# Fitting an antibody to a NUDIX protein

The starting design is an antibody Fv that lies across a NUDIX domain-containing protein from Neptunomonas concharum. Its heavy chain meets a charged helix, while its light chain covers a neighbouring hydrophobic loop.

Target: MLYKKRRFFVKKRLNSTKSFVVGFLFNPSLTHVVLIEKNKPLWQKGRLNGLGGLVNDGESISNAISREVFEESGVMLPPQLWSQFHKTTNKDDKIVHYFFAVSSLANKAKSNEKEKVSLVSINQLPSNCLHDIKKLIMLAMGRMDCTSI

Starting design: VH: EVQLQESGPSLVKPSQTLSLTCSVTGDSVTSDPWSWIRKFPGNKLEYMGYIDTSGSTYYHPSLKSRISITRDTSKNQHYLQLSSVTTEDTATYYCANMMQGYWGEGTLVTVSA VL: DIVLTQSPATLSVTPGDSVSLSCRASQSVEFNLHWYQQKSHESPRLLIKYAKTLASGIPSRFSGSGSGTDFTLSINSVETEDFGMYFCQQSIDRPFTFGGGTKLEIK

Modelled complex:
Amino acid sequence: MLYKKRRFFVKKRLNSTKSFVVGFLFNPSLTHVVLIEKNKPLWQKGRLNGLGGLVNDGESISNAISREVFEESGVMLPPQLWSQFHKTTNKDDKIVHYFFAVSSLANKAKSNEKEKVSLVSINQLPSNCLHDIKKLIMLAMGRMDCTSI
Amino acid sequence: EVQLQESGPSLVKPSQTLSLTCSVTGDSVTSDPWSWIRKFPGNKLEYMGYIDTSGSTYYHPSLKSRISITRDTSKNQHYLQLSSVTTEDTATYYCANMMQGYWGEGTLVTVSA
Amino acid sequence: DIVLTQSPATLSVTPGDSVSLSCRASQSVEFNLHWYQQKSHESPRLLIKYAKTLASGIPSRFSGSGSGTDFTLSINSVETEDFGMYFCQQSIDRPFTFGGGTKLEIK
């Protein structure tokens, strides 16, 4: 009995891997990117990140980034406009999928009631960005050069 | 398969609150933004608003003082309330998932003395 | 609000004809334009998303084209099941808005 309960807990832990999406929406001139000032989770509070959130059960990561960007900024972009360029797995078995998109809709991004969303100059990133944001932006722009021509 | 079904009274008196329920099967009310749309006589469609996966709402500016969209995750339902109705609120009301393009069958609500 | 103007208001055709339905936006909606079909006593059905992308389960006789302000829904060889109302809808700015519709009816 106890052994089967322990097997159940191990099985449940293996099935609890969470996937997240983070998207960087650039303007067409590649001078600005849309960032959000996070209120949640607590460790991100007051910090700037790309738009994103939790991938729901049964949801593709492409649908997830399209949905999260819409919910946070009011910008509706099709899933196929988003290009994945990076993926990380942290110590808690959380997977983060990083996407970029280039669209004039970056100029229409608006804050929601909970979190401030702004179009930020890439050359003047605020000091409250998360530690990896500059690196991630540079990585995304490097991948654009590979796919642009 | 995802199915949406609107329910509520078909007749409401002026100045009362119109209350409708959307029952969702085959998906979760927390998986996507869920919307209300109405179709007036003459086939004019109006987007009323939505509730998103976090529970935050957006409302059409012309309705913002009278509209409330809520949900009950345990019943897998979301709700529309529209207060202070007039005969101009007579319409077929639809719930929808605009991200995926699913619509309910609609329910006609008549506002009449 | 962005106004979507659909033309014609009514289109009468014989099954087998090919037709085009127009949607014009009052300002650019880029590619954020979607097409819905609604038959009598049925739910609206998404046909085309983002101007050109066929929705899941929609027959290939339907296609979409255009960008910016001028959009077209095309039906190649209309079938009897295709008669009904067609609406365009924009998703570039909230509130989302719909066109006035085109009724496709049998001649």

Heavy and light chain residues carry the prefixes H: and L:, and target residues carry none. Numbering is sequential along each chain, not by an antibody scheme. All structures are computed, and every effect on binding comes from a calculated interface score rather than an experiment.

## 1. L:His34

L:His34 makes no steady target contact, so what happens when it becomes Ala? Predicted binding is weaker, and the variant cannot be placed reliably. The contacts offer no explanation, though the histidine may support nearby loops.

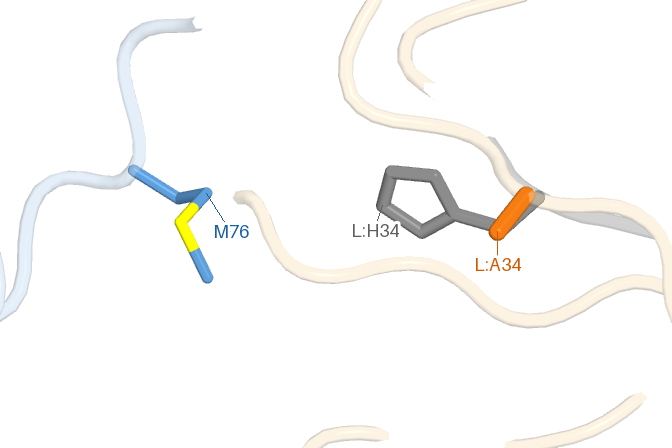
L:His34 to Ala near Met76, with the old side chain gray, the new one orange and the target blue. These views use one predicted model apiece and draw its polar contacts as dashes; the text goes by what most predictions agree on, which may be fewer bonds.

## 2. H:Pro33

H:Pro33, in CDR-H1, rests against Arg67, Phe70 and Glu71 on the helix. How does Ile compare? It is predicted to strengthen binding greatly, and this becomes the working design. Ile touches the same residues, while H:Met98 now reaches Phe70 and H:Met99 leaves it. The branched side chain probably fills the space better.

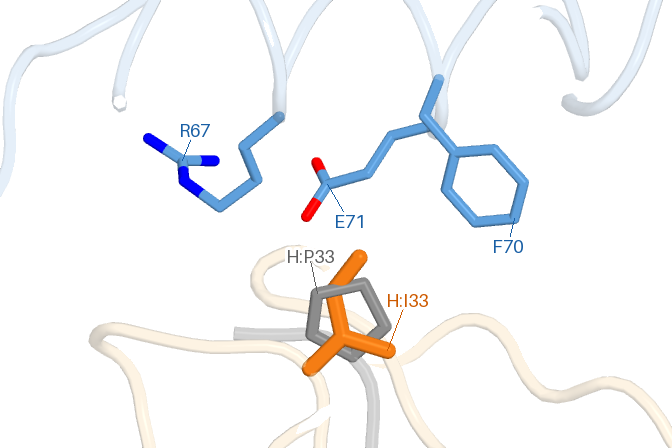
H:Pro33 to Ile beside Arg67, Phe70 and Glu71.

## 3. H:Ile33, L:Asn32 and L:Ile92

L:Asn32 hydrogen-bonds to the Met76 backbone, and L:Ile92 touches Leu105 and Lys108. What if we change H:Ile33 to Tyr, L:Asn32 to Leu and L:Ile92 to Met? The variant is far inferior by the score, and its placement is uncertain. Tyr may crowd the helix, but no change is isolated.

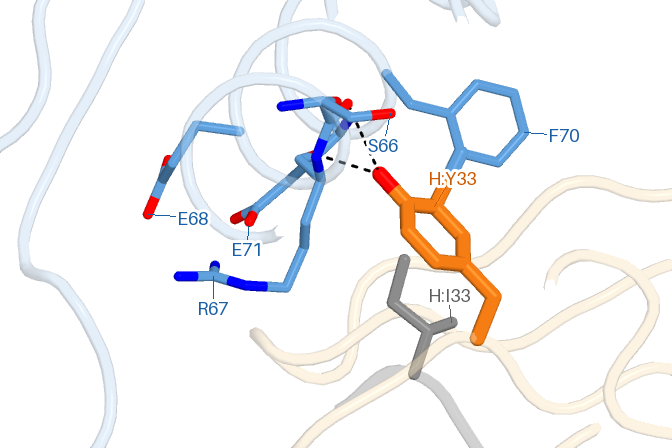
H:Ile33 to Tyr beside Arg67, Phe70 and Glu71.

## 4. CDR-H1, L1 and L2

L:Glu30 contacts Ser104 and Leu105, L:Tyr50 covers Met76, Leu77 and Pro78, and H:Asp27 has no steady partner. What follows from H:Asp27 to Met, H:Ile33 to Gln, L:Glu30 to Trp and L:Tyr50 to Phe? The modelled interaction gets much weaker. No dependable arrangement emerges, so contacts cannot tell us why.

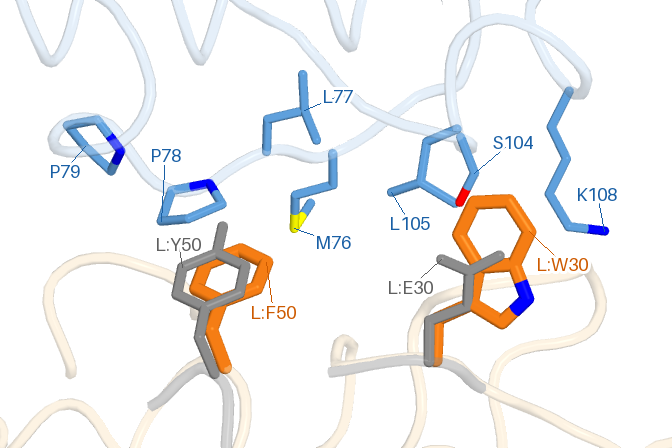
L:Tyr50 to Phe and L:Glu30 to Trp near Met76, Pro78 and Leu105, laid onto the earlier design's pose.

## 5. CDR-H2 and H3

H:Asp52 sits near the like charges of Glu71 and Glu113, and H:Ser54 hydrogen-bonds to Glu113. H:Met98 touches Phe70 and Met76, and H:Met99 touches Ser66 and Arg67. What about H:Asp52 to Leu, H:Ser54 to Arg and both methionines to Phe?

Predicted binding is stronger, and all four changes carry forward. Leu lies against Glu71 and Glu113 without repelling them. Arg, though close to Arg67, forms salt bridges with Glu68, Glu71, Glu72 and Glu113. Both rings meet Phe70 and Met76. Better charge matching and fuller packing may each contribute.

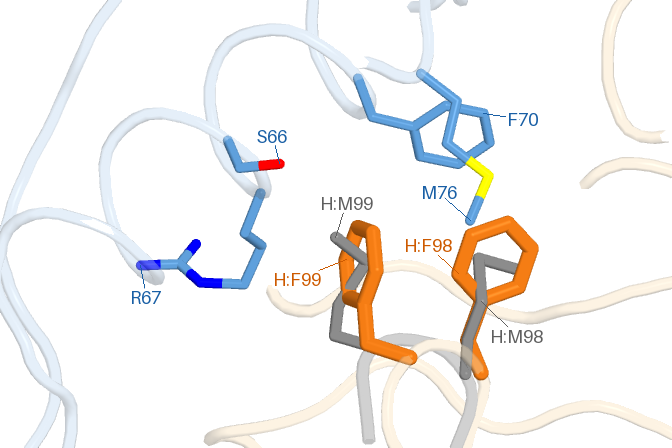
H:Met98 and H:Met99 to Phe beside Ser66, Arg67, Phe70 and Met76.

## 6. H:Thr30

Does changing H:Thr30 to Ser matter, given that Thr has no steady target contact? Predicted binding is essentially unchanged, and Thr stays. Ser finds no partner either, which probably explains the indifference.

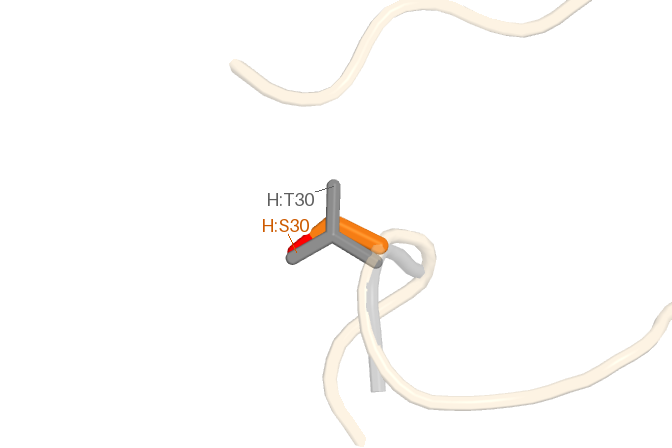
H:Thr30 to Ser, with no target residue close enough to draw.

## 7. H:Leu52, L:Ser91 and L:Ile92

H:Leu52 lies against Glu71 and Glu113, L:Ser91 grazes Met76, and L:Ile92 meets Leu105 and Lys108. How do H:Leu52 to Arg, L:Ser91 to Ile and L:Ile92 to Trp fare? They are predicted to weaken binding sharply. L:Ile91 presses on Met76, but Trp loses Lys108, and Arg loses Glu113 without forming a salt bridge. Opposite charge apparently needs suitable geometry too.

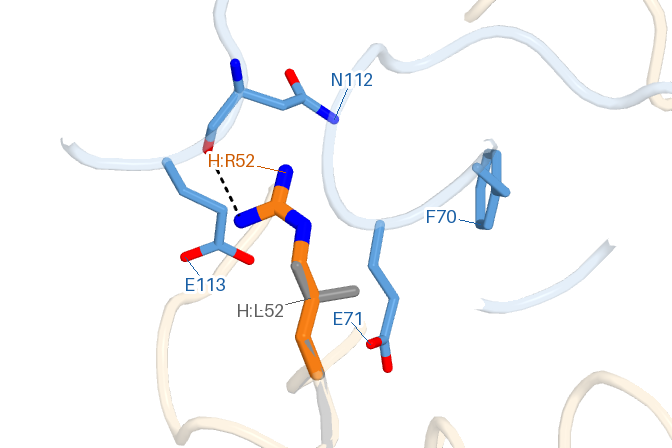
H:Leu52 to Arg near Glu71 and Glu113.

## 8. H:Arg54, L:Ser91 and L:Ile92

H:Arg54 bridges the glutamate cluster. What if it becomes Ala, with L:Ser91 to Asn by Met76 and L:Ile92 to Phe by Leu105 and Lys108? Predicted binding is much weaker. Asn meets Met76 and Phe keeps Ile's partners, but Ala only brushes Glu113. The lost salt bridges are a likely cause, although CDR-H3 also loses some packing.

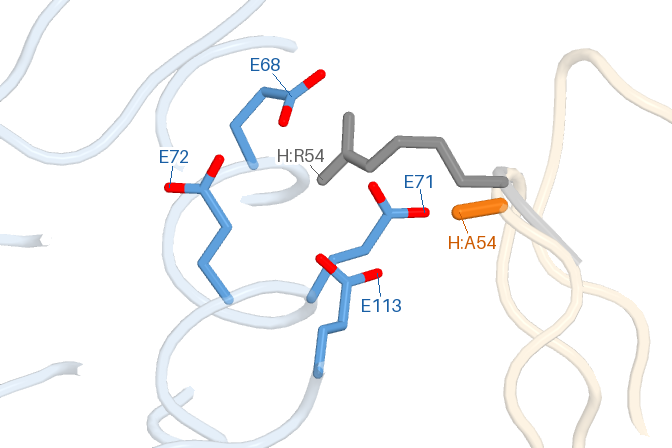
H:Arg54 to Ala facing Glu68, Glu71, Glu72 and Glu113.

## 9. The light-chain loops

L:Phe31 touches Pro78, L:Tyr50 and L:Ser91 face the Met76 loop, and L:Phe96 meets Phe70. What comes of L:Phe31 to Glu, L:Tyr50 to Leu, L:Ser91 to Leu and L:Phe96 to Met? The variant is inferior by the score. L:Leu91 engages Met76, but L:Glu31 and L:Met96 lack steady contacts, L:Leu50 misses Leu77, and L:Asp93 loses its salt bridge to Lys108. The rings probably cover this hydrophobic surface better.

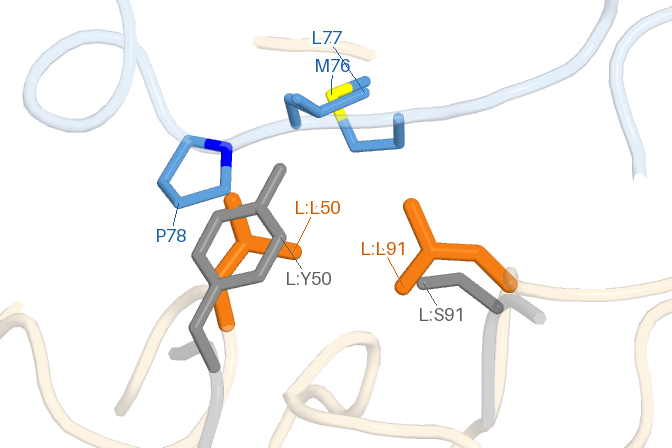
L:Tyr50 and L:Ser91 to Leu beside Met76, Leu77 and Pro78.

## 10. H:Thr53, H:Arg54 and L:Asp93

H:Thr53 hydrogen-bonds to Glu71 and nestles against it, H:Arg54 bridges the glutamates, and L:Asp93 pairs with Lys108. What do H:Thr53 to Ser, H:Arg54 to Ser and L:Asp93 to Glu do? The modelled interaction gets far weaker. L:Glu93 keeps its salt bridge, and H:Ser53 keeps the hydrogen bonds but not the packing. H:Ser54 only hydrogen-bonds to Glu113, again suggesting that the positive charge matters.

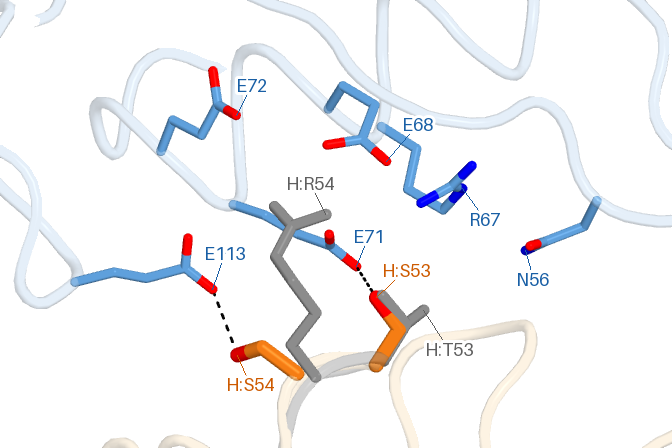
H:Thr53 and H:Arg54 to Ser near Glu68, Glu71, Glu72 and Glu113.

## 11. CDR-H2, H3 and L1

H:Leu52 and H:Arg54 face the glutamates, H:Phe99 touches Arg67, Phe70 and Met76, and L:Asn32 bonds to the Met76 backbone. What about H:Leu52 to Asn, H:Arg54 to Ser, H:Phe99 to Met and L:Asn32 to Leu? Predicted binding is weaker. Asn and Ser hydrogen-bond to Glu113, Met retreats to Ser66 and Arg67, and L:Leu32 trades its hydrogen bond for contact with Met76 and Leu105. These contacts seemingly cannot replace the salt bridges and aromatic packing.

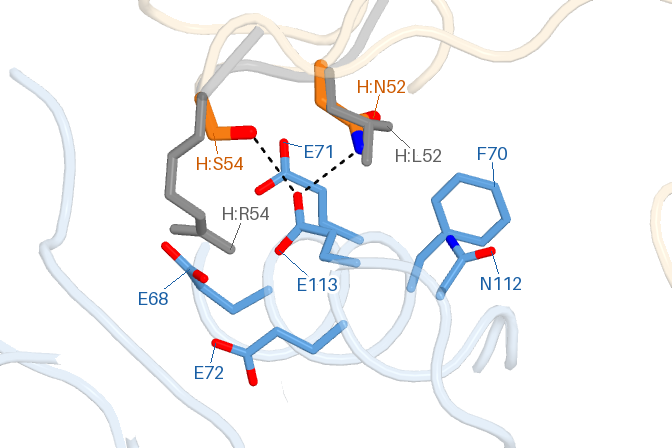
H:Leu52 to Asn and H:Arg54 to Ser near Glu71, Glu72 and Glu113.

## 12. H:Thr53, L:Ser91 and L:Ile92

H:Thr53 holds Glu71, L:Ser91 skims Met76, and L:Ile92 rests on Leu105 and Lys108. How does the design respond to H:Thr53 to Asn, L:Ser91 to Leu and L:Ile92 to Asn? It is far inferior by the score. Each new residue only grazes those partners, so the lost Glu71 hydrogen bonds and looser packing may share responsibility.

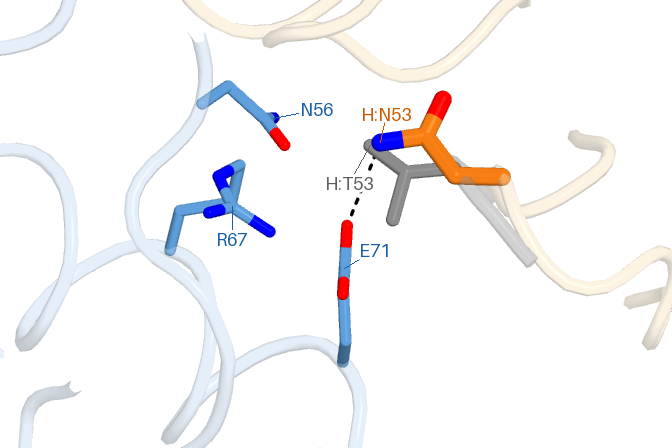
H:Thr53 to Asn near Asn56, Arg67 and Glu71.

## 13. H:Leu52, H:Thr53 and H:Phe98

H:Leu52 and H:Thr53 flank Glu71, while H:Phe98 meets Phe70 and Met76. What happens with His at both CDR-H2 positions and H:Phe98 to Trp? Predicted binding is much weaker, and the model settles on no trustworthy orientation. Crowding is plausible, but there are no contacts to confirm it.

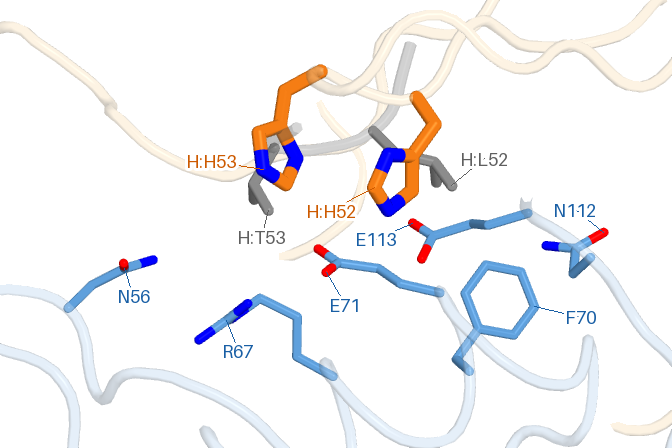
H:Leu52 and H:Thr53 to His near Arg67, Glu71 and Glu113.

## 14. H:Tyr50, L:Arg94 and L:Phe96

H:Tyr50 and L:Phe96 both touch Phe70, and L:Arg94 hydrogen-bonds to Asn112. What follows from H:Tyr50 to Leu, L:Arg94 to Lys and L:Phe96 to Tyr? The modelled interaction gets stronger, and all three join the working design. Each keeps its predecessor's partner, while L:Phe31 gains Leu105. The fit around Phe70 may improve, but such similar contacts leave the cause unclear.

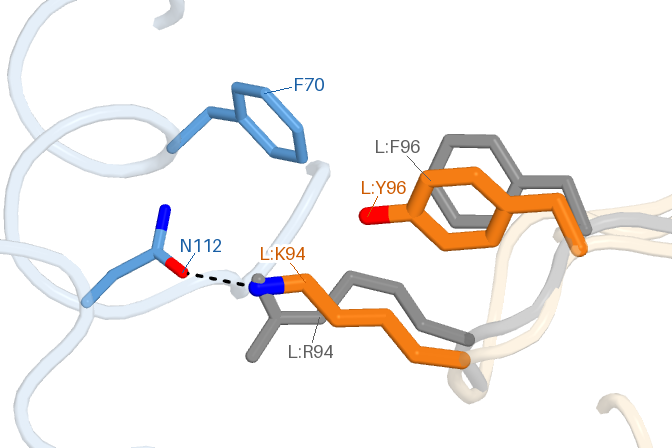
L:Arg94 to Lys and L:Phe96 to Tyr beside Asn112 and Phe70.

## 15. H:Thr53

H:Thr53 hydrogen-bonds to Glu71, with Arg67 nearby. How does Glu do in its place? The change is predicted to weaken binding. Glu gains a salt bridge to Arg67 and a hydrogen bond to Asn56, and keeps the backbone bond to Glu71. However, it swaps Thr's other hydrogen bond to Glu71 for a like-charge encounter, which probably outweighs those gains.

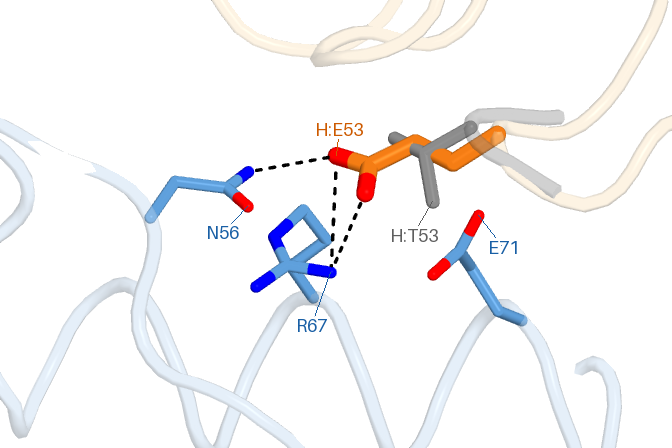
H:Thr53 to Glu among Asn56, Arg67 and Glu71.

## 16. CDR-H1, L2 and L3

H:Ser31 contacts Asn56, L:Tyr50 and L:Ser91 face the Met76 loop, and L:Ile92 meets Leu105 and Lys108. What about H:Ser31 to Val, L:Tyr50 to Phe, L:Ser91 to Asp and L:Ile92 to Phe? The variant is inferior by the score. The new residues keep the old partners, but L:Glu30 and L:Phe31 slip off Leu105. That shift, or Asp's charge against nonpolar Met76, may be the cost.

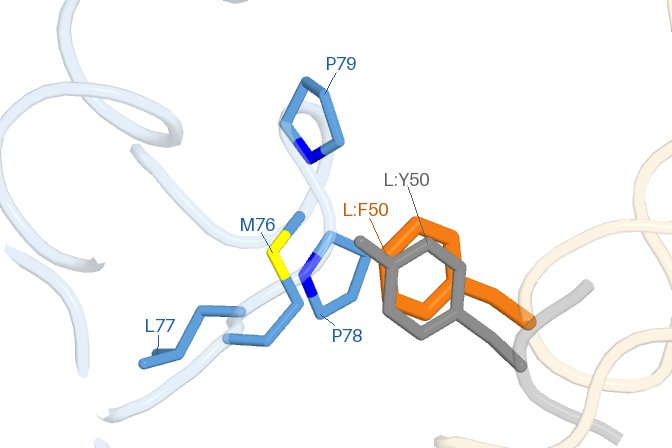
L:Tyr50 to Phe beside Met76, Leu77, Pro78 and Pro79.

## What the predictions favor

The best design combines the changes from variants 2, 5 and 14. Its interface is confidently modelled, and its predicted binding is far stronger than at the start.

Final design: VH: EVQLQESGPSLVKPSQTLSLTCSVTGDSVTSDIWSWIRKFPGNKLEYMGLILTRGSTYYHPSLKSRISITRDTSKNQHYLQLSSVTTEDTATYYCANFFQGYWGEGTLVTVSA VL: DIVLTQSPATLSVTPGDSVSLSCRASQSVEFNLHWYQQKSHESPRLLIKYAKTLASGIPSRFSGSGSGTDFTLSINSVETEDFGMYFCQQSIDKPYTFGGGTKLEIK

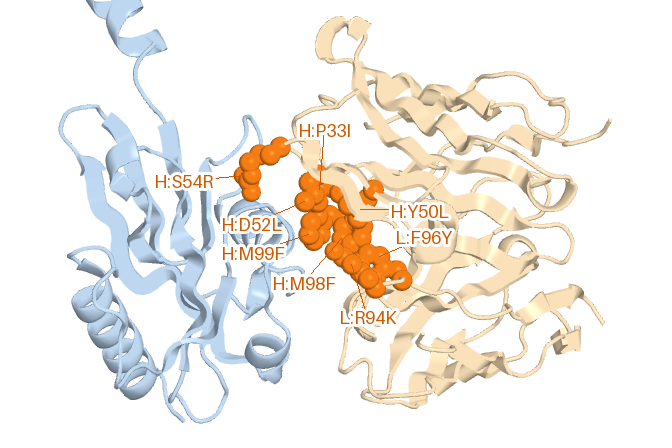
The final complex, with the target pale blue, the binder pale orange and side chains that differ from the start as orange spheres.

The predictions favor a hydrophobic core around Phe70 and Met76. Ile at H:33 has the clearest individual support. Phe at H:98 and H:99, Leu at H:50 and Tyr at L:96 complete the core, though they arrive in groups.

At the acidic patch, they favor uncharged Leu at H:52, Thr at H:53 to hydrogen-bond with Glu71, and Arg at H:54 to reach Glu68, Glu72 and Glu113. On the light chain, rings at L:31 and L:50 cover Leu77 and Pro78, L:Asn32 bonds to the Met76 backbone, and L:Ile92 meets Leu105. L:Asp93 pairs with Lys108, and L:Lys94 bonds to Asn112.

They disfavor negative charge beside Glu71 and Ala at L:34. Every variant that shortens H:Arg54, enlarges L:Ser91 or replaces L:Ile92 also scores lower, though always with other changes present.